# Substitutions in a nanobody against RlpA

Our target is the endolytic peptidoglycan transglycosylase RlpA, from Sphingomonadales.

Target sequence: MRRAPTIRWTSMGVAALMLSACAGGNFRPVSDTPVRIGQPYSVRGVTYVPAAAPAYDALGYASWYGNESGNRTANGEKFHAGWITAAHTTLPLPTYVEVTALDSGRRILVRVNDRGPFLRGRIIDLSRGAAEELGIRAQGHAPVRVRRVEPSEKDRKRLRSGKPAAALPRVPERELQQLRTQLAQGR

Starting nanobody, numbered sequentially along the chain: QVQLVESGGGVVQPGRSLRLSCAASGFTFSDWDMGWYRQAPGKQRELVASISNGGYFTNYADSVKGRFTISRDNSKNTMYLQMNSLKPEDTAVYYCAKLGKRYGALGVDYWGQGTQVTVSS

Here is the predicted structure of the unmutated complex.
């Protein structure tokens, strides 16, 4: 058998049981509380230090991950590839972010509930659903801005149920050009 | 069934080159980050190089930077490792790896069986 040992994500959803009368034992209920920052951790020789980061606003590259199913996210929720979620190495879980595609100006609200990506040069990995909603699924990667936001409860409820939040206006091309220049300069 | 089959290993003199290949099947190859690991006798398995699902992002261990190049051809479901300027310290079993995308997989979802590379005079 050549399958790598998997860190156990198994059905022993300990903390999640406090949030649901019908807990399935494997998964935390999808809830915005409690927020988990987490301890420093290492993946492939790199140490990541989660932090509150209330003013997080970063330029970088996004990619996406696809057909993983049945797994638990880093904050203990069930992973749904079609939902509008993302992985980030250090933001609290959950955190809501606005992700702007710098090529098109499209932007969406995304619920961060997982850890990653663990390959240099990327600041966020989108679920398949988020990548489709942002319009970058076919590209495989895209330059993005990722900015922490605090959405309305209506938008939060939609995202917690796998539905897109309210549509956001596109970013004007002049602003996109400024952001692309900043990204190219390493900012 | 996921399969990762390495080829291209062998015995070479220091300073020579080898090209490893990893043929992948049983999953959507273009959706996954991939990597090469190696394990020398008596040592732990270590990351040599990794490559993102679209091939845009790569990472290398410091010990191989400038000498090794990772690449992939998603149309052929194949990943490669071009190993130039080989040293005796590169002697190891080299493993193809399907990388986990998220926390909790310790970074590797599946391992290949490995191919031996021996650099000796």
């Amino acid at each position: 058998m050549r399958r790598a040992p998997t860190i156990r994500w198994t059905s022993m959803g300990v903390a999640a049981l406090m949030l649901s009368a019908c807990a399935g034992g494997n998964f935390r209920p999808v809830s915005d509380t409690p927020v988990r920052i987490g301890q420093p951790y290492s993946v492939r020789g790199v140490t990541y230090v989660p932090a509150a980061a209330p003013a997080y606003d970063a330029l970088g590259y996004a990619s996406w991950y696809g057909n993983e199913s049945g797994n638990r996210t880093a904050n203990g929720e069930k992973f749904h590839a079609g939902w509008i979620t993302a992985a980030h190495t250090t933001l609290p879980l959950p955190t809501y972010v606005e992700v702007t595609a710098l090529d098109s100006g499209r932007r969406i609200l995304v619920r961060v509930n997982d850890r990653g990506p663990f390959l240099r040069g990327r600041i966020i990995d989108l679920s398949r659903g988020a990548a489709e909603e942002l319009g970058i699924r076919a590209q495989g990667h895209a330059p993005v801005r990722v900015r922490r936001v605090e959405p309305s409860e209506k938008d939060r409820k939609r995202l917690r149920s796998g539905k897109p939040a309210a549509a956001l206006p596109r970013v004007p091309e002049r602003e996109l050009q400024q952001l692309r220049t900043q990204l190219a300069q390493g900012r | 069934q996921v399969q990762l089959v390495e080829s291209g290993g062998g015995v070479v003199q220091p300073g020579r080159s080898l090209r490893l290949s990893c043929a992948a099947s049983g999953f959507t190859f273009s959706d996954w980050d991939m990597g090469w690991y190696r394990q020398a006798p008596g040592k732990q398995r270590e990351l040599v190089a990794s490559i993102s699902n679209g091939g845009y992002f790569t990472n290398y261990a410091d010990s191989v930077k400038g000498r090794f190049t990772i690449s992939r051809d998603n149309s052929k479901n194949t990943m490669y490792l071009q190993m130039n300027s080989l040293k005796p310290e590169d002697t190891a079993v080299y493993y193809c790896a399907k990388l986990g995308k998220r926390y909790g997989a310790l970074g590797v979802d599946y391992w290949g069986q490995g191919t031996q590379v021996t650099v000796s005079s």

Every structure here, and every verdict on binding, is computed rather than measured.

## Step 1: Asp31→Gln, Trp32→Arg, Phe57→Thr

We begin by replacing an acid and an aromatic residue in the nanobody's CDR1 loop, plus an aromatic in CDR2. The starting design has no reliable placement on RlpA, so their contacts are unknown.

The variant ranks worse. It cannot be placed either, leaving no structural explanation.

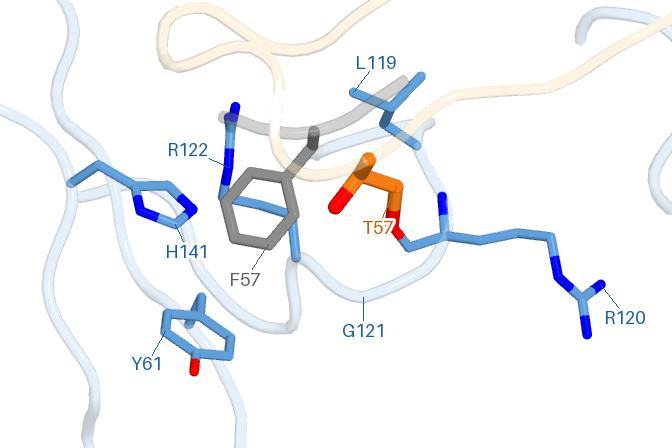
Phe57→Thr with target Tyr61, Arg122 and His141, showing the old side chain in gray, the new in orange and target residues in blue. In every panel, a dashed line is a polar contact in that particular model; the description keeps to bonds found in a majority of the models.

## Step 2: Trp32→His, Asp33→Gln, Phe57→Ser, Gly104→Asp

Back on the starting design, the same aromatics shrink, while CDR1 loses a negative charge and CDR3 gains one.

Computed binding goes down, and the pose stays uncertain. Both steps so far remove Trp32 and Phe57, hinting that a large ring matters at one or both positions.

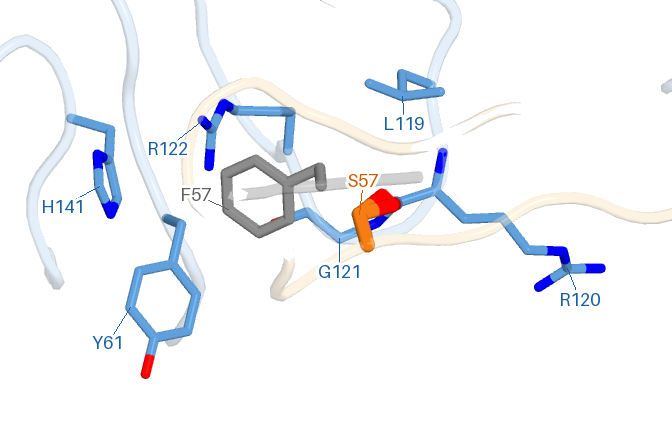
Phe57→Ser with target Tyr61, Arg122 and His141.

## Step 3: Ser50→Gly, Tyr56→Asn, Tyr110→Phe

Each substitution here removes a hydroxyl, two from CDR2 and one from CDR3, and position 56 also loses its ring.

The variant ranks about the same, still without a dependable pose. The starting design remains the current lead.

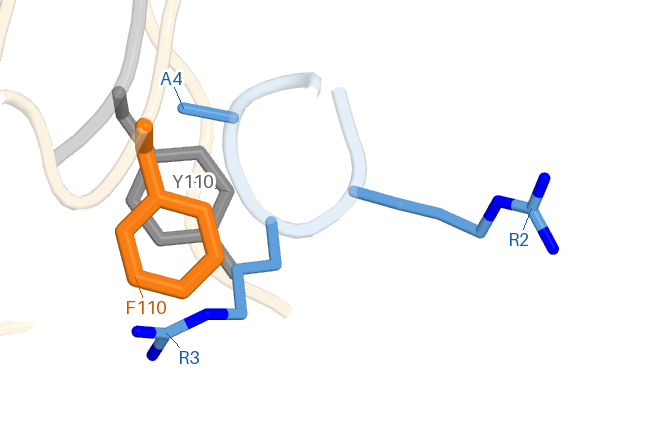
Tyr110→Phe with target Arg2, Arg3 and Ala4.

## Step 4: Phe57→Tyr, Asn59→Ile, Leu106→Val

Now CDR2 gains a hydroxyl and trades an amide for a hydrophobic branch, while a CDR3 side chain shortens.

This is a poorer predicted binder. We have no trustworthy contacts to tell us why.

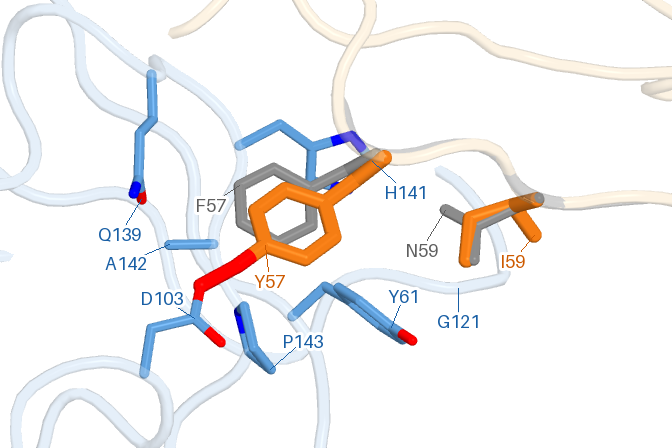
Phe57→Tyr and Asn59→Ile with target Tyr61, Gly121 and His141, the old binder laid onto the new pose.

## Step 5: Asp33→Phe, Ile51→Lys, Arg102→His, Tyr110→Glu

These substitutions redistribute charge across all three loops of the starting design.

The modelled interaction gets weaker. With the complex still ill defined, we cannot single out a cause.

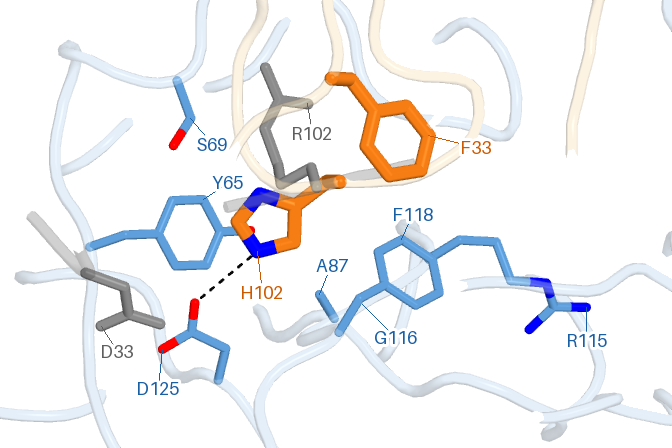
Arg102→His and Asp33→Phe with target Tyr65, Arg115 and Phe118.

## Step 6: Asn53→Pro, Arg102→Thr, Gly104→Tyr

Proline constrains the CDR2 backbone, while CDR3 loses a positive charge and exchanges a glycine for a bulky aromatic.

Computed binding holds roughly steady. No convincing pose emerges, and the substitutions are dropped.

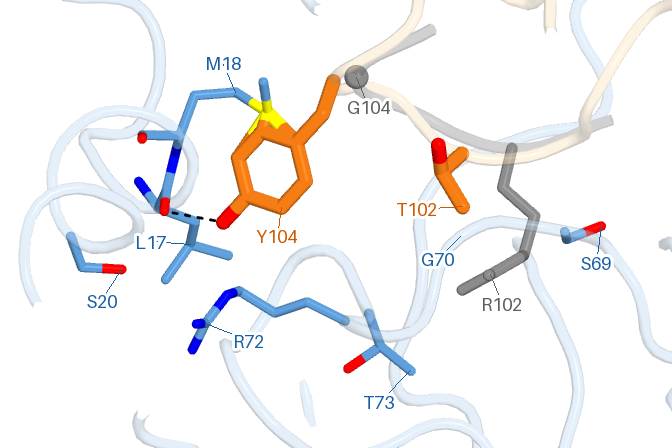
Arg102→Thr and Gly104→Tyr with target Ser69, Arg72 and Thr73.

## Step 7: Ser50→Asp, Lys101→Tyr, Leu106→Tyr

Next, an acid enters CDR2 and two tyrosines enter CDR3, making the nanobody more negative.

The ranking is essentially unchanged and the placement unresolved, so we keep the starting design.

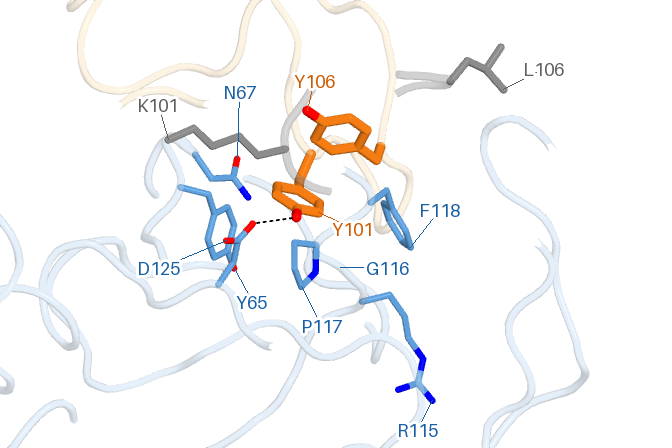
Lys101→Tyr and Leu106→Tyr with target Tyr65, Arg115 and Phe118, the old binder laid onto the new pose.

## Step 8: Asp33→Leu, Tyr56→Phe, Gly104→Asp

Here CDR1 and CDR2 become more hydrophobic, and CDR3 acquires an acid.

The combination is predicted to weaken binding, again with no clear pose. Every variant replacing Asp33 has ranked worse, though always alongside other substitutions.

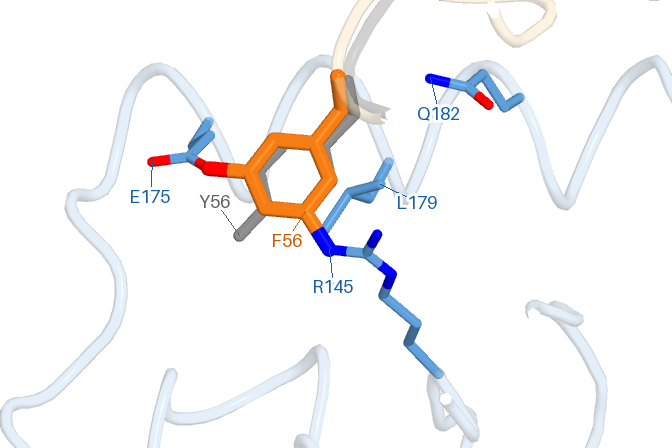
Tyr56→Phe with target Arg145, Glu175 and Leu179, the old binder laid onto the new pose.

## Step 9: Ser52→Gln, Phe57→Ile, Lys101→Arg, Tyr103→Gly

CDR2 receives a longer polar side chain and an aliphatic one. CDR3 swaps one basic residue for another and sheds a ring.

This is a better predicted binder, and it becomes the current lead.

Now we have a pose to read. Gln52 rests against target Ser63 and Arg122 and hydrogen-bonds to the backbone of Gly140. Ile57 meets target Gly121, Arg122 and His141. Arg101 lies against target Tyr65 and Phe118, forms a salt bridge with Glu68 and hydrogen-bonds to the Arg115 backbone.

Arginine's flat, charged group plausibly suits this aromatic and acidic patch. Gly103 makes no lasting contact but may let the loop settle. The credit belongs to the four substitutions together.

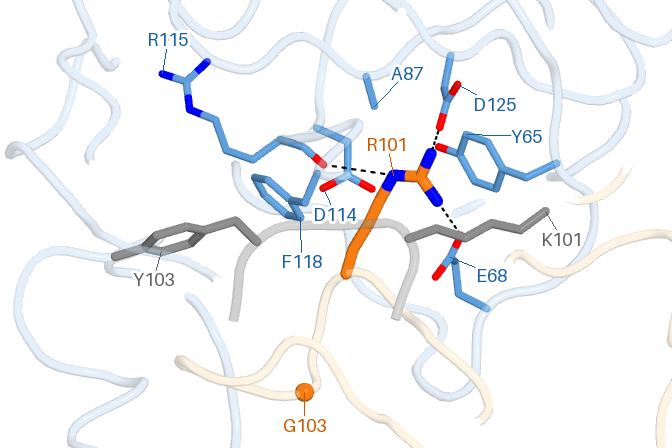
Lys101→Arg and Tyr103→Gly with target Tyr65, Glu68, Arg115 and Phe118, the old binder laid onto the new pose.

## Step 10: Gln52→Tyr, Ile57→Gln, Gly104→Gln, Asp109→Ala

In the current lead, Gln52 and Ile57 both touch target Arg122. In CDR3, Gly104 grazes target Val43, and Asp109 hydrogen-bonds to target Ser69 while sitting near the similarly charged Glu68.

Computed binding goes down sharply, and the pose becomes unreliable. Disrupted CDR2 packing could outweigh any relief from charge repulsion, although crowding at position 104 is also possible.

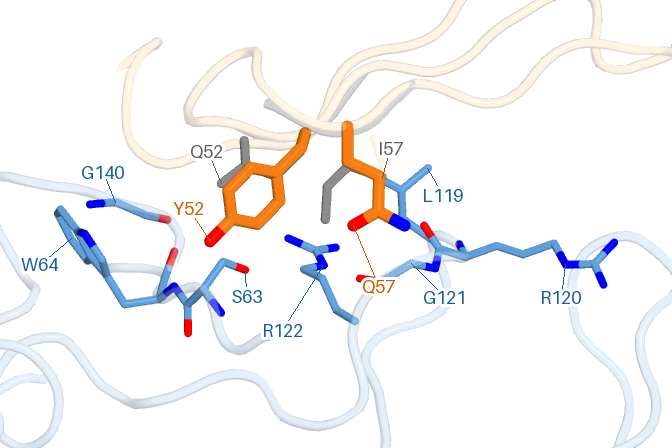
Gln52→Tyr and Ile57→Gln with target Ser63, Arg122 and Gly140, the variant laid onto the earlier design's pose.

## Step 11: Asn53→Tyr, Gly104→Arg, Gly107→Ala

All three residues grow. Asn53 in CDR2 hydrogen-bonds to the backbone of target Trp64. In CDR3, Gly104 brushes target Val43, and the Gly107 backbone hydrogen-bonds to target Arg44.

The variant ranks far worse and has no well-defined placement. Perhaps these close approaches leave too little room for larger side chains.

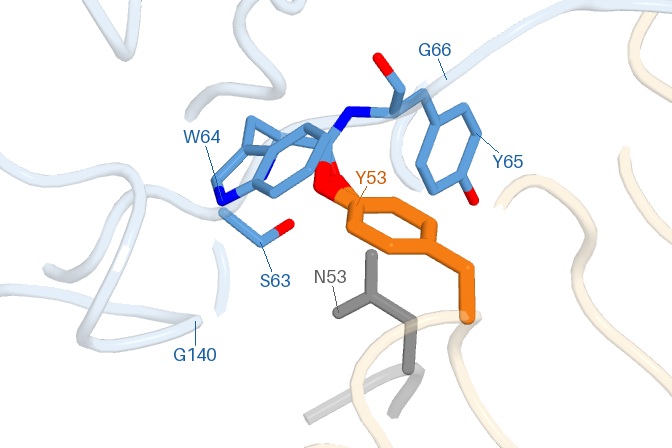
Asn53→Tyr with target Ser63, Trp64 and Tyr65.

## Step 12: Ile57→Phe, Arg102→Gly, Leu106→Gly

We are still working from step 9, where Ile57 contacts target Gly121, Arg122 and His141. In CDR3, Arg102 forms a salt bridge with target Asp114, touches Thr73 and hydrogen-bonds to the Arg72 backbone. Leu106 uses its own backbone to hydrogen-bond to target Arg44.

The modelled interaction gets much stronger, and this variant becomes the current lead.

The restored Phe57 keeps isoleucine's partners and adds target Tyr61. Gly102 makes a backbone-to-backbone hydrogen bond with target Arg115, while Gly106 preserves the bond to target Arg44.

The pose also shifts. Thr28 now engages target Glu68, and Asp31 gains a hydrogen bond to the backbone of target Asn67. Trp32 leaves target Asn67 and Glu68, and Gln52 loses its bond to target Gly140.

Notice that the prediction improves despite a lost salt bridge. A slimmer CDR3 and broader aromatic packing may seat the whole nanobody better, but we cannot separate their contributions.

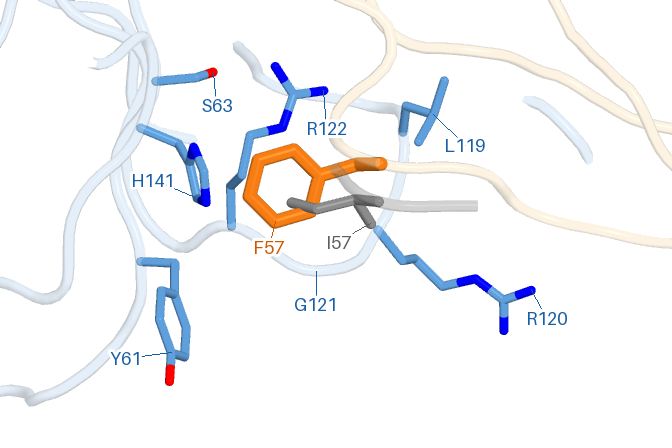
Ile57→Phe with target Tyr61, Gly121, Arg122 and His141.

## Step 13: Asp31→Arg, Asn59→Ser, Gly102→Tyr, Gly106→Thr

Asp31 in CDR1 hydrogen-bonds to target Asn67 and the Glu68 backbone, despite the nearby negative charge. Asn59 in CDR2 lies against target Leu119 and Arg120, bonding to the latter's backbone. The two glycines supply the backbone bonds we just saw.

This is a far poorer predicted binder, with no credible pose. Reversing the charge near target Glu68 looks attractive, but lost hydrogen bonds or a bulkier CDR3 may cost more.

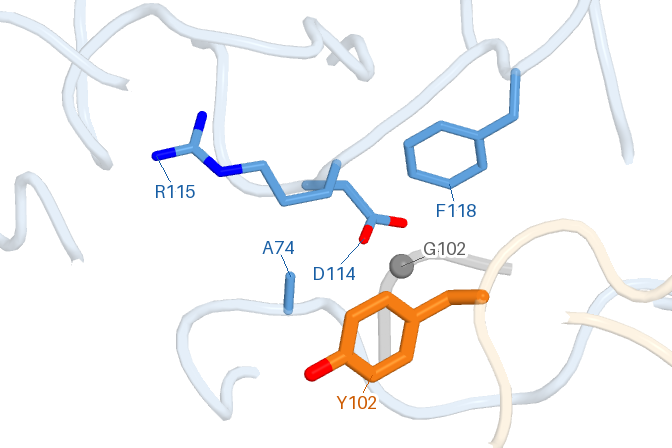
Gly102→Tyr with target Ala74, Asp114, Arg115 and Phe118.

## Step 14: Thr28→His, Arg101→Asn, Gly102→Met, Asp109→Glu

In the current lead, Thr28 in CDR1 hydrogen-bonds to target Glu68. In CDR3, Arg101 leans on target Tyr65, Gly102 bonds to target Arg115, and Asp109 has no persistent target partner.

These substitutions are predicted to weaken binding greatly, and the placement becomes uncertain. Bulk at position 102 is again a suspect, as is losing the Thr28 or Arg101 contacts.

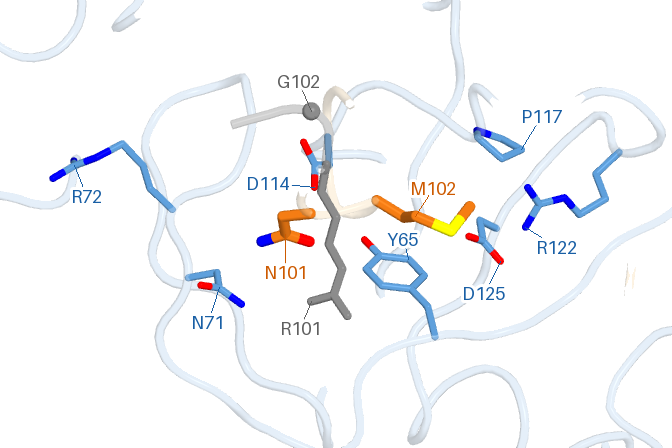
Gly102→Met and Arg101→Asn with target Tyr65, Arg72 and Asp114, the variant laid onto the earlier design's pose.

## Step 15: Gln52→Ser, Gly102→Arg, Gly103→Tyr, Gly106→Leu

Four positions return to their starting residues, leaving only Arg101 changed. Beforehand, Gln52 touches target Arg122, and the glycine backbones hydrogen-bond to target Arg115, Trp9 and Arg44, respectively.

Computed binding goes down steeply.

In a shifted pose, Ser52 meets target Leu119, and Arg102 regains its salt bridge with target Asp114. However, Tyr103 finds no stable partner, Leu106 only skims target Arg44, and Asp31 loses its hydrogen bonds to target Asn67. The salt bridge apparently cannot make up for these losses, and Arg101 alone does not reproduce the current lead's ranking.

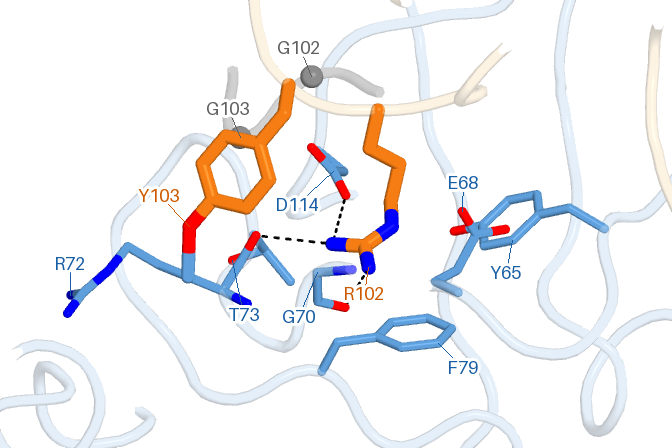
Gly102→Arg and Gly103→Tyr with target Tyr65, Arg72, Phe79 and Asp114.

## Step 16: Asp31→Phe, Ser50→Ala, Gly103→Asn, Gly107→Leu

In the current lead, Asp31 bonds to target Asn67 and Glu68, and Ser50 in CDR2 touches target Leu119. Gly103 bonds to target Trp9, while Gly107 just reaches target Arg44.

The variant ranks much worse.

Phe31 sits against target Gly66 and Glu68 without the hydrogen bonds, and Ala50 still contacts target Leu119. Asn103 engages target Arg72, Thr73 and Ala74, while Leu107 brushes target Ile7 and Arg8. The unchanged Gly102 loses its bond to target Arg115. The new contacts probably fail to compensate for disturbed hydrogen bonding in CDR1 and CDR3.

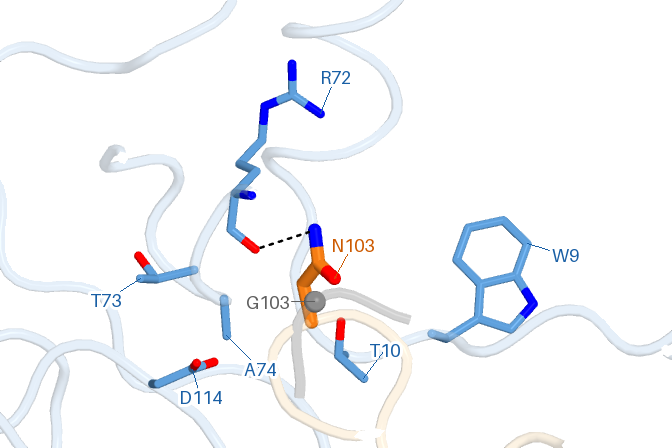
Gly103→Asn with target Trp9, Arg72, Thr73 and Ala74.

## What RlpA wants from a binder

The best design comes from step 12 and carries Ser52→Gln, Lys101→Arg, Arg102→Gly, Tyr103→Gly and Leu106→Gly. It is a far better predicted binder than the start, with a confidently modelled interface.

Final sequence: QVQLVESGGGVVQPGRSLRLSCAASGFTFSDWDMGWYRQAPGKQRELVASIQNGGYFTNYADSVKGRFTISRDNSKNTMYLQMNSLKPEDTAVYYCAKLGRGGGAGGVDYWGQGTQVTVSS

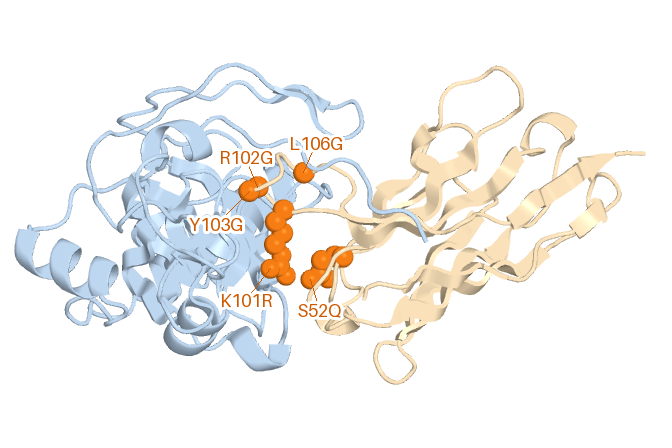
The final complex, with the target pale blue, the binder pale orange and side chains that differ from the start as orange spheres.

In CDR3, the predictions favor arginine at 101 against target Tyr65. They also favor glycines at 102, 103 and 106, whose backbones hydrogen-bond to target Arg115, Trp9 and Arg44.

In CDR2, they favor a hydrophobic side chain at 57, with phenylalanine reaching target Tyr61 as well as Gly121, Arg122 and His141. Amides accompany it: Gln52 against target Arg122, and Asn59 bonded to the backbone of target Arg120. Ser50 meets target Leu119, Tyr56 covers target Gln139 to His141, and the framework's Leu47 touches target Arg44.

In CDR1, they favor compact hydrogen-bonding residues, Thr28 and Asp31, along the target's Asn67–Glu68 stretch. Trp32 rests on target Asn71, and the acidic Asp33 pairs with target Arg122.

The predictions disfavor combinations that add bulk at the CDR3 glycines, make position 57 polar, or remove the acids at 31 and 33. Because every step changes several residues, each of these preferences remains an inference.